Biochemist: The target is a Roadblock/LAMTOR2 domain-containing protein from a Chloroflexota bacterium, with the sequence: MTTKLTELLRTFQASTPGVLGAGVISADGFAIASELPQSVEERRVAAMAAAMLALGEQTTTEFEHGRLKRVFIEGTDGYTIIMSVGTEAVLSVVARKDAKLGLVFLQMERTAQALREAMA

The starting minibinder is: NNVDTPETREVAEEAQEEIRELARELVRNGGRIEEGRFAEIARRLSRKIIGLSDINARKVLRIVRRLAKETNSLALTLLLVILIFAVADR

Predicted complex (target, then binder):
Amino acid sequence: MTTKLTELLRTFQASTPGVLGAGVISADGFAIASELPQSVEERRVAAMAAAMLALGEQTTTEFEHGRLKRVFIEGTDGYTIIMSVGTEAVLSVVARKDAKLGLVFLQMERTAQALREAMA
Amino acid sequence: NNVDTPETREVAEEAQEEIRELARELVRNGGRIEEGRFAEIARRLSRKIIGLSDINARKVLRIVRRLAKETNSLALTLLLVILIFAVADR
């Protein structure tokens, strides 16, 4: 299963210009699979993604926005996006500022669905 | 990481019961908790979870997450975030 998840992440990166790294992270903050630059610490990336999921879900509940779809963080020099994978995991992506966000979102949705199927 | 033993399983069960009691207190008090009491509970649970194996730490994290959602509790959501980072920074 982990090899399949890693292959799905590599396919996502290959099809999505501007992606610097991606990971599948459990809702309790553990990396299930990742393709991250060595410059980042996987454990901290996983913790940040799980925290964003927790706060995002609280926010959507508070404002009656329904089920969380994604959290989008825009910095001056890049993006971080998480998207739910079922109820217990997230796909986390780090991208350059020059990434085409429409394509990133589309490919993340496709990848999240493939991840759901592989993890089922 | 830490080894899964009968002793650490007992600590994990104690942590889970502390979290259940906190959730019951929050429900009784309309979602309110005194700031000093929350900080004390968070600190104690952080110390316990740092000593747990990944398997037992995940059990504790899962119950905090479940109860935070069931009670729609910002306090439990904050506790979840604190414990997630405590585990990550071991």

Structural biologist: Every structure and binding outcome here is a computed prediction, not a measurement.

Biochemist: In the first round, would I55A hurt the binder's grip?

Structural biologist: No, it is predicted to improve it. Neither Ile55, in the binder's helix 3, nor its replacement holds a steady target contact, so the interface doesn't explain the gain. I55A enters the baseline, the best design so far.

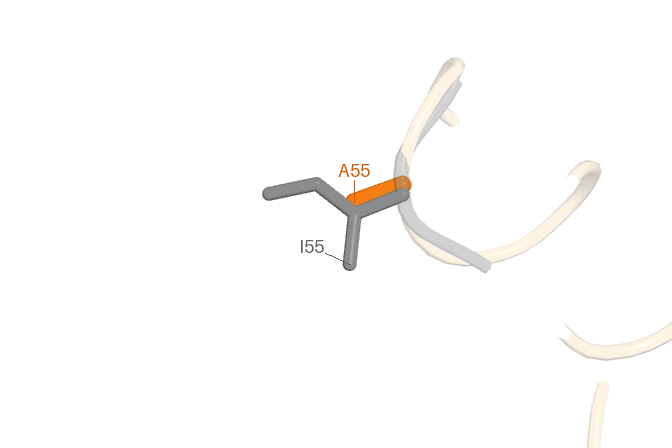
Binder mutation I55A, old side chain gray and new orange; target residues, blue in these close-ups, are too distant to appear here. Throughout, dashed lines are the polar contacts of just the one model drawn; the text counts only contacts that most of the models share.

Biochemist: Does V81I/I84L retain, exceed or fall short of the baseline's binding?

Structural biologist: It retains it, by prediction. In binder helix 4, Ile81 keeps valine's contact with target Ala51 and also reaches Leu55. Leu84 holds on to target Ala50 but trades Ala47 for Asp28 and Ala51. The extra packing brings no net benefit, so the baseline stands.

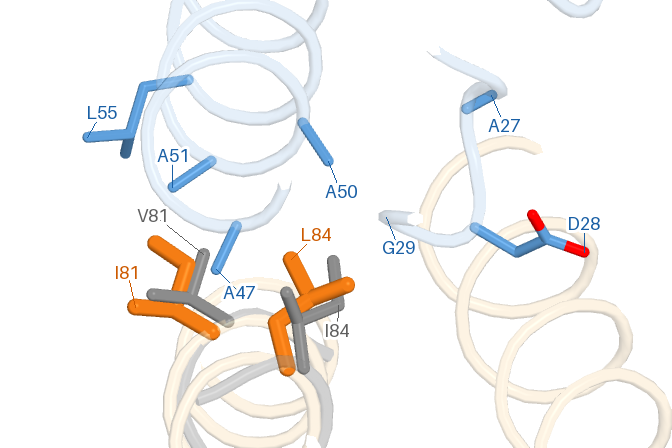
V81I/I84L with target Asp28, Ala47, Ala50, Ala51 and Leu55.

Biochemist: What does E34D/L80Q do to the strength of the complex?

Structural biologist: It is predicted to strengthen it. Binder loop position 34 has no lasting target contact either way. In helix 4, Leu80 grazes target Ala54, while Gln80 grazes Ala27 too. Such faint contacts explain little, and neither mutation can be credited alone. Both join the baseline.

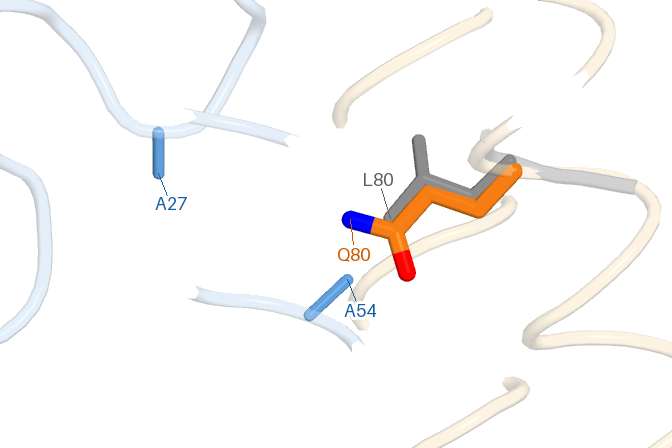
L80Q with target Ala27 and Ala54.

Biochemist: Is R58N/I84L affinity-enhancing, affinity-reducing or neutral?

Structural biologist: Strongly affinity-reducing in the model, so it is dropped. Binder Arg58, in helix 3, lies against target Phe30 and Asp28, forming a salt bridge with the aspartate. Short, neutral asparagine keeps only Phe30. Leu84 shifts from target Ala47 to Ala51, and binder Arg65 loses its bridge to target Glu57. Since I84L was tolerated in another pairing, I suspect the missing arginine.

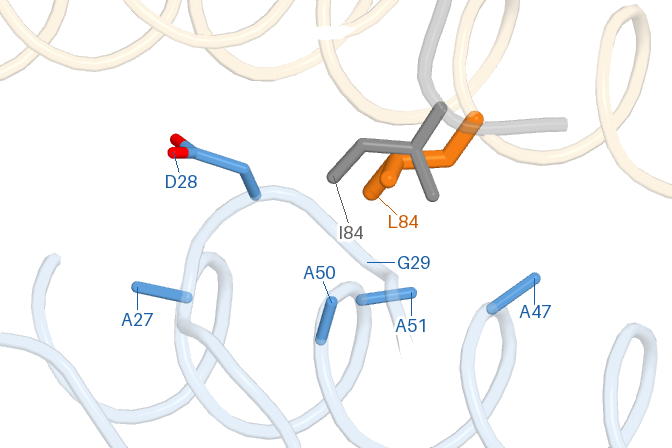
I84L with target Ala47, Ala50 and Ala51.

Biochemist: L74Q/I84M: good idea or bad idea for binding?

Structural biologist: Predicted binding drops, so we leave it. Binder position 74, in helix 4, rests on target Gln58 as either residue. Met84 gives up target Ala47 for Asp28 and Ala51, while binder Leu61 loses target Asp28 and binder Phe85 moves from target Ala51 to Met48. The longer methionine may disturb its neighbors.

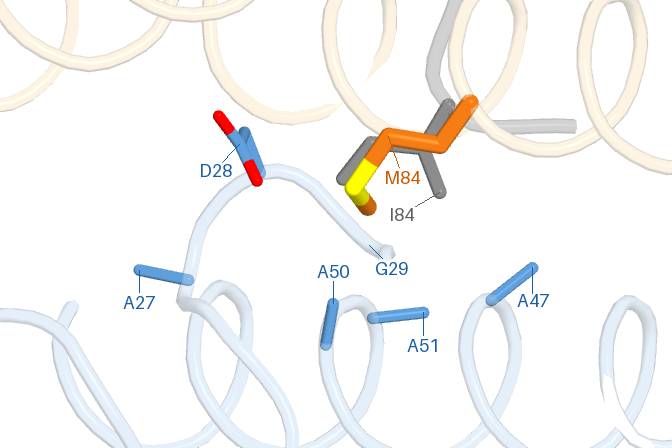
I84M with target Asp28, Ala47, Ala50 and Ala51.

Biochemist: Is it correct that L74Q alone outperforms the baseline?

Structural biologist: No, predicted performance is on par, and the baseline stays. Like leucine, glutamine leans on target Gln58. That residue loses its hydrogen bond to binder Asn72 but gains packing from binder Thr77. This points to I84M as the likely cost in the previous round.

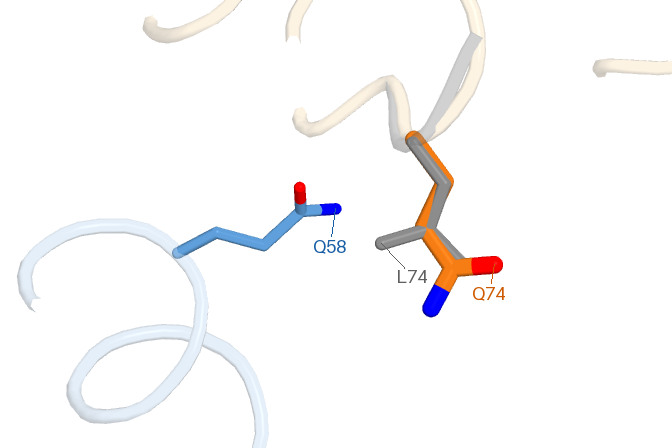
L74Q with target Gln58.

Biochemist: Would R90W hurt the binder's grip?

Structural biologist: Yes, predicted binding weakens sharply, so Arg90 stays. This C-terminal binder residue sits near target Arg43, another positive charge. Tryptophan removes that apparent repulsion but only brushes Arg43. The contacts don't account for so large a loss.

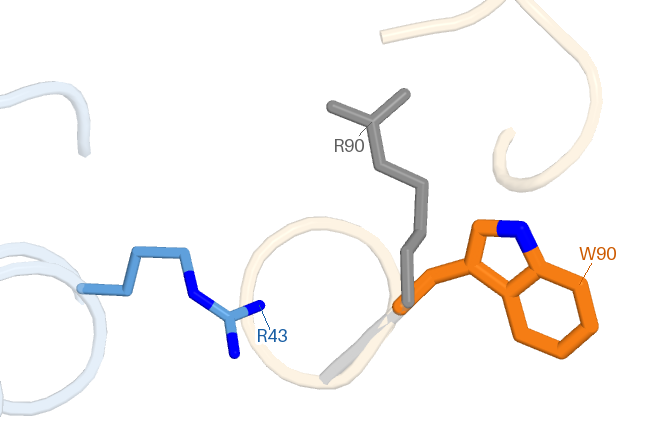
R90W with target Arg43.

Biochemist: Does R58M/V81L match, beat or trail the baseline?

Structural biologist: It trails far behind in the prediction and is set aside. Binder Met58 keeps target Phe30 but loses Asp28, salt bridge included. Leu81 adds target Leu55 to Ala51, while binder Thr77 slips off target Ala54. Again a large loss accompanies Arg58's removal, though V81L may contribute.

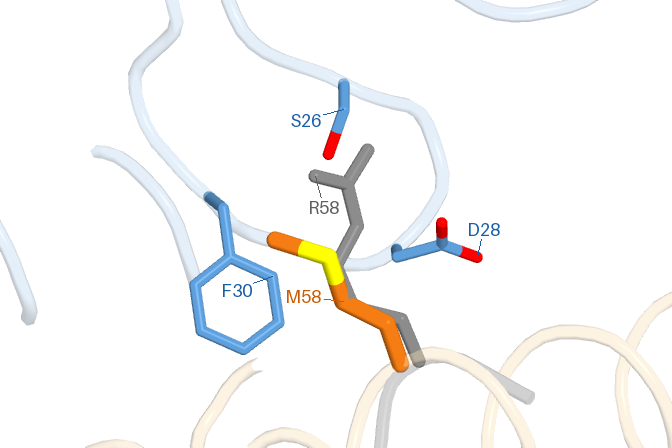
R58M with target Ser26, Asp28 and Phe30.

Biochemist: What does R65M do to the complex?

Structural biologist: It is expected to weaken it, so Arg65 remains. From binder helix 3, this arginine packs against target Ala27, forms salt bridges with Glu57 and Glu88, and hydrogen-bonds to the Thr87 backbone. Methionine preserves just the packing, suggesting that the polar interactions matter.

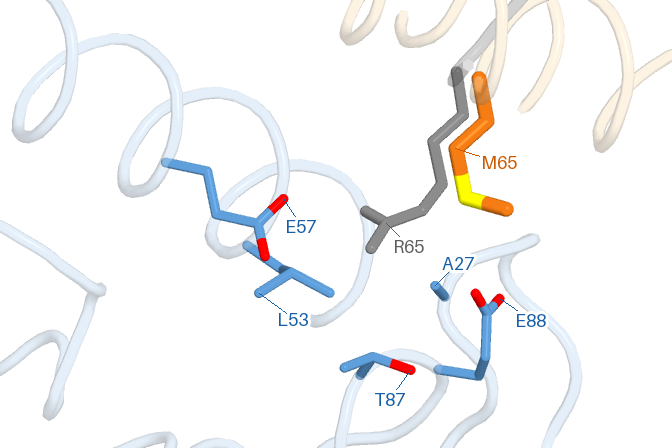
R65M with target Ala27, Glu57, Thr87 and Glu88.

Biochemist: How would you classify I84V?

Structural biologist: Affinity-reducing, as computed, and not kept. Binder Ile84 covers target Ala47 and Ala50, whereas valine, a carbon smaller, reaches only Ala47. Alanines leave room on a helix surface, and isoleucine seems to fill it better.

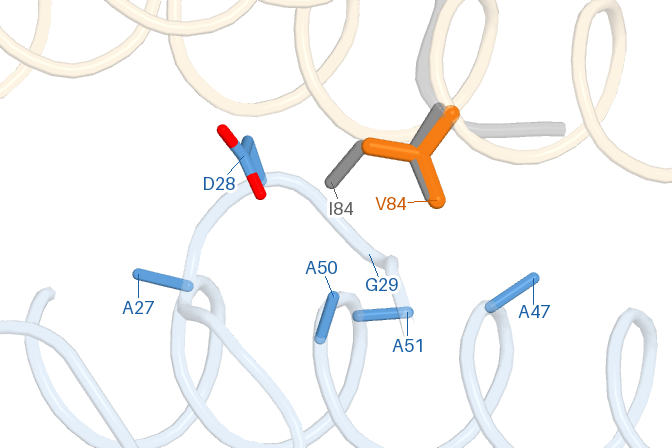
I84V with target Ala47 and Ala50.

Biochemist: Is A88D a good or bad move for binding?

Structural biologist: Predicted binding falls steeply, so alanine stays. Near the end of binder helix 4, Ala88 hydrogen-bonds through its backbone to target Arg43. Aspartate keeps that, packs against Arg44 and Ala47, and forms a salt bridge with Arg44. But binder Asp89 loses its own bridge to Arg44. The adjacent acids may compete, and burying a carboxylate against alanine could be costly.

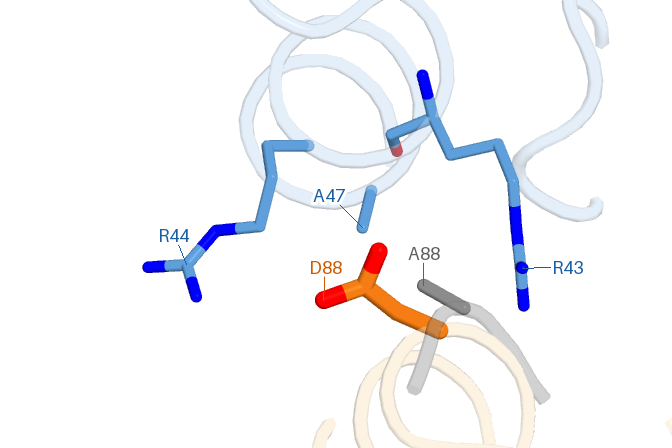
A88D with target Arg43, Arg44 and Ala47.

Biochemist: Does R65K outperform the baseline?

Structural biologist: No, it is predicted to underperform badly and is discarded. Binder Lys65 keeps target Ala27 and the Glu88 bridge, but loses Glu57 and the Thr87 backbone. Arginine's broad guanidinium group can probably span partners that a single amine cannot. Why lysine fares worse than methionine isn't clear from the contacts.

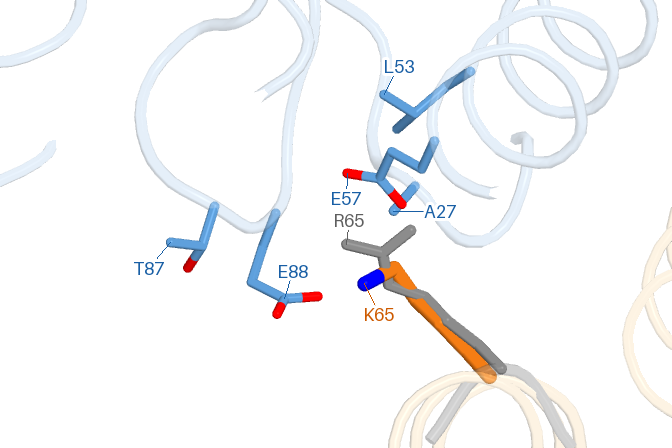
R65K with target Ala27, Glu57, Thr87 and Glu88.

Biochemist: Would F85I loosen the binder's hold?

Structural biologist: Yes, modelled binding weakens, so the baseline is unchanged. Phe85, in binder helix 4, lies across target Ala47 and Ala51. Isoleucine makes no steady contact, perhaps because its shorter, beta-branched side chain cannot reach.

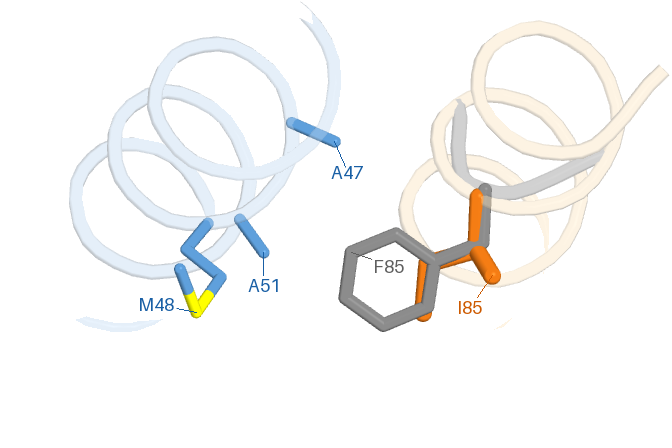
F85I with target Ala47, Met48 and Ala51.

Biochemist: Where does T77V/F85V land against the baseline?

Structural biologist: It is predicted to fall short, and neither mutation is kept. Binder Thr77 packs against target Ala54 and hydrogen-bonds to Gln58. Valine touches Ala54, Leu55 and Gln58 but has no hydroxyl for that bond. Val85, like isoleucine, loses hold of the target. Either could be responsible.

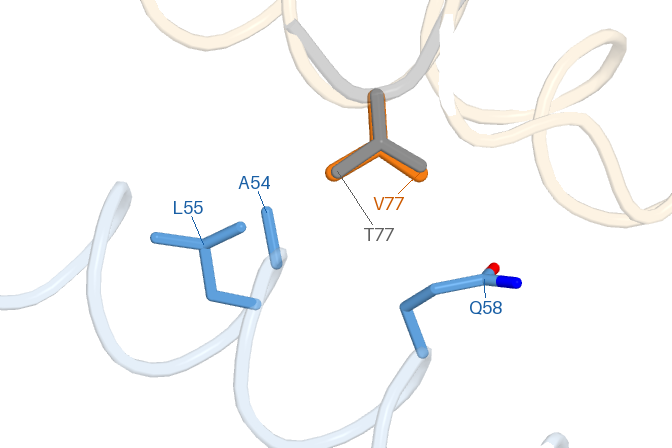
T77V with target Ala54, Leu55 and Gln58.

Biochemist: What does V64T/N72G/F85M do to the complex?

Structural biologist: It strengthens it in the prediction, and all three enter the baseline. Binder position 64, in helix 3, has no steady target contact before or after. In the binder's loop, Gly72 uses its backbone to replace asparagine's hydrogen bond to target Gln58. Met85 loses target Ala51 but, unlike isoleucine or valine, still reaches Ala47. Binder Thr77 adds packing against target Leu55 and Gln58. A flexible glycine might help helix 4 settle, but the credit can't be divided.

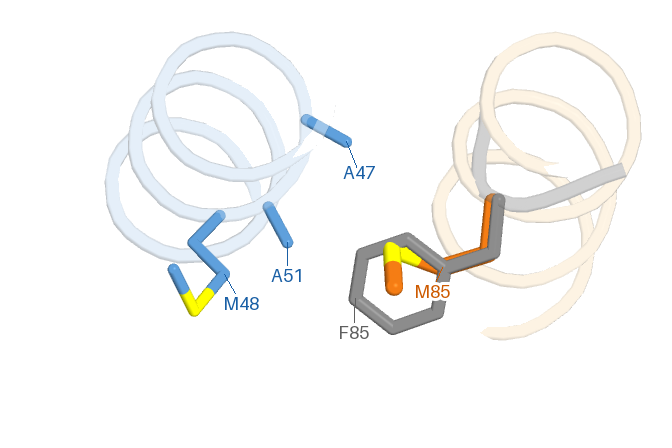
F85M with target Ala47, Met48 and Ala51.

Biochemist: Does R58K/R65K/A88G enhance affinity, reduce it or leave it alone?

Structural biologist: It greatly reduces predicted affinity, so the baseline holds. Binder Lys58 keeps target Phe30 but loses Asp28 despite its charge. Lys65 retains target Ala27, Thr87 and Glu88 but misses Glu57. Gly88 only skims the target around Arg43, much as alanine does in this baseline. R65K was costly alone, so the other two can't be judged separately.

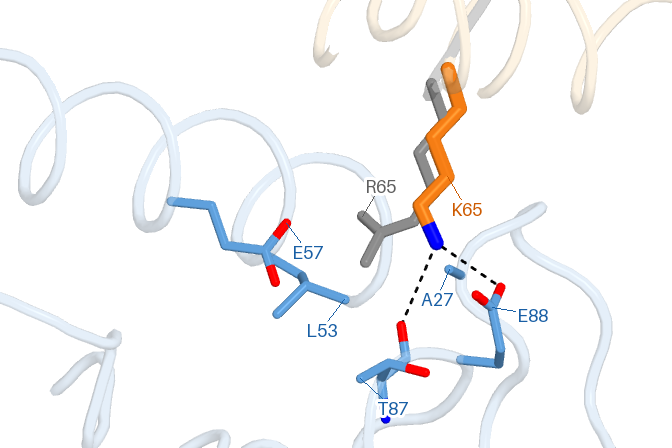
R65K with target Ala27, Glu57, Thr87 and Glu88.

Biochemist: Which design is best overall?

Structural biologist: The one carrying E34D/I55A/V64T/N72G/L80Q/F85M, predicted to bind far better than the start, with a confidently modelled interface: NNVDTPETREVAEEAQEEIRELARELVRNGGRIDEGRFAEIARRLSRKIIGLSDANARKVLRITRRLAKETGSLALTLLQVILIMAVADR

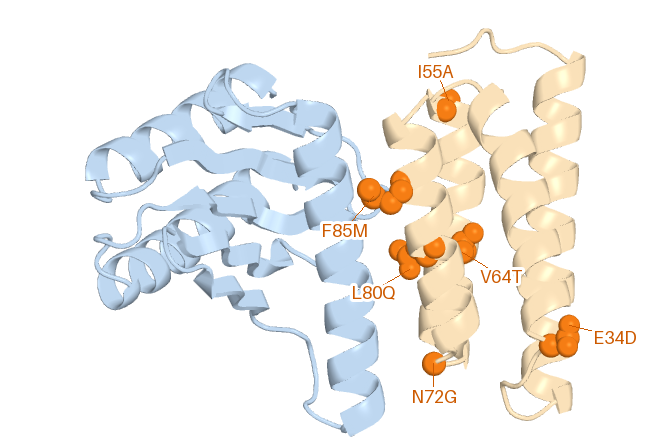
The final complex, target pale blue and binder pale orange, with side chains that differ from the start as orange spheres.

Biochemist: So what does this target want from a binder?

Structural biologist: From binder helix 3, the predictions favor arginines facing the target's acidic residues: Arg65 for Glu57 and Glu88, and probably Arg58 for Asp28, although Arg58 is never changed alone. Binder Arg62 and Leu61 also engage target Asp28, while binder Asp54 and Val87 rest on target Phe30.

From helix 4, they favor well-fitted nonpolar side chains over the target's alanine-rich helix: Val81, Ile84, and a long residue such as methionine or phenylalanine at 85. Binder Thr77 and the Gly72 backbone supply hydrogen bonds to target Gln58, and binder Asp89 pairs with target Arg44.

They disfavor replacing binder Arg58 or Arg65, even with lysine, along with valine or methionine at 84, beta-branched residues at 85, aspartate at 88 and tryptophan at 90. Extra contacts alone don't ensure a predicted gain, and every improving round includes a position with no steady target contact, so those positions deserve attention too.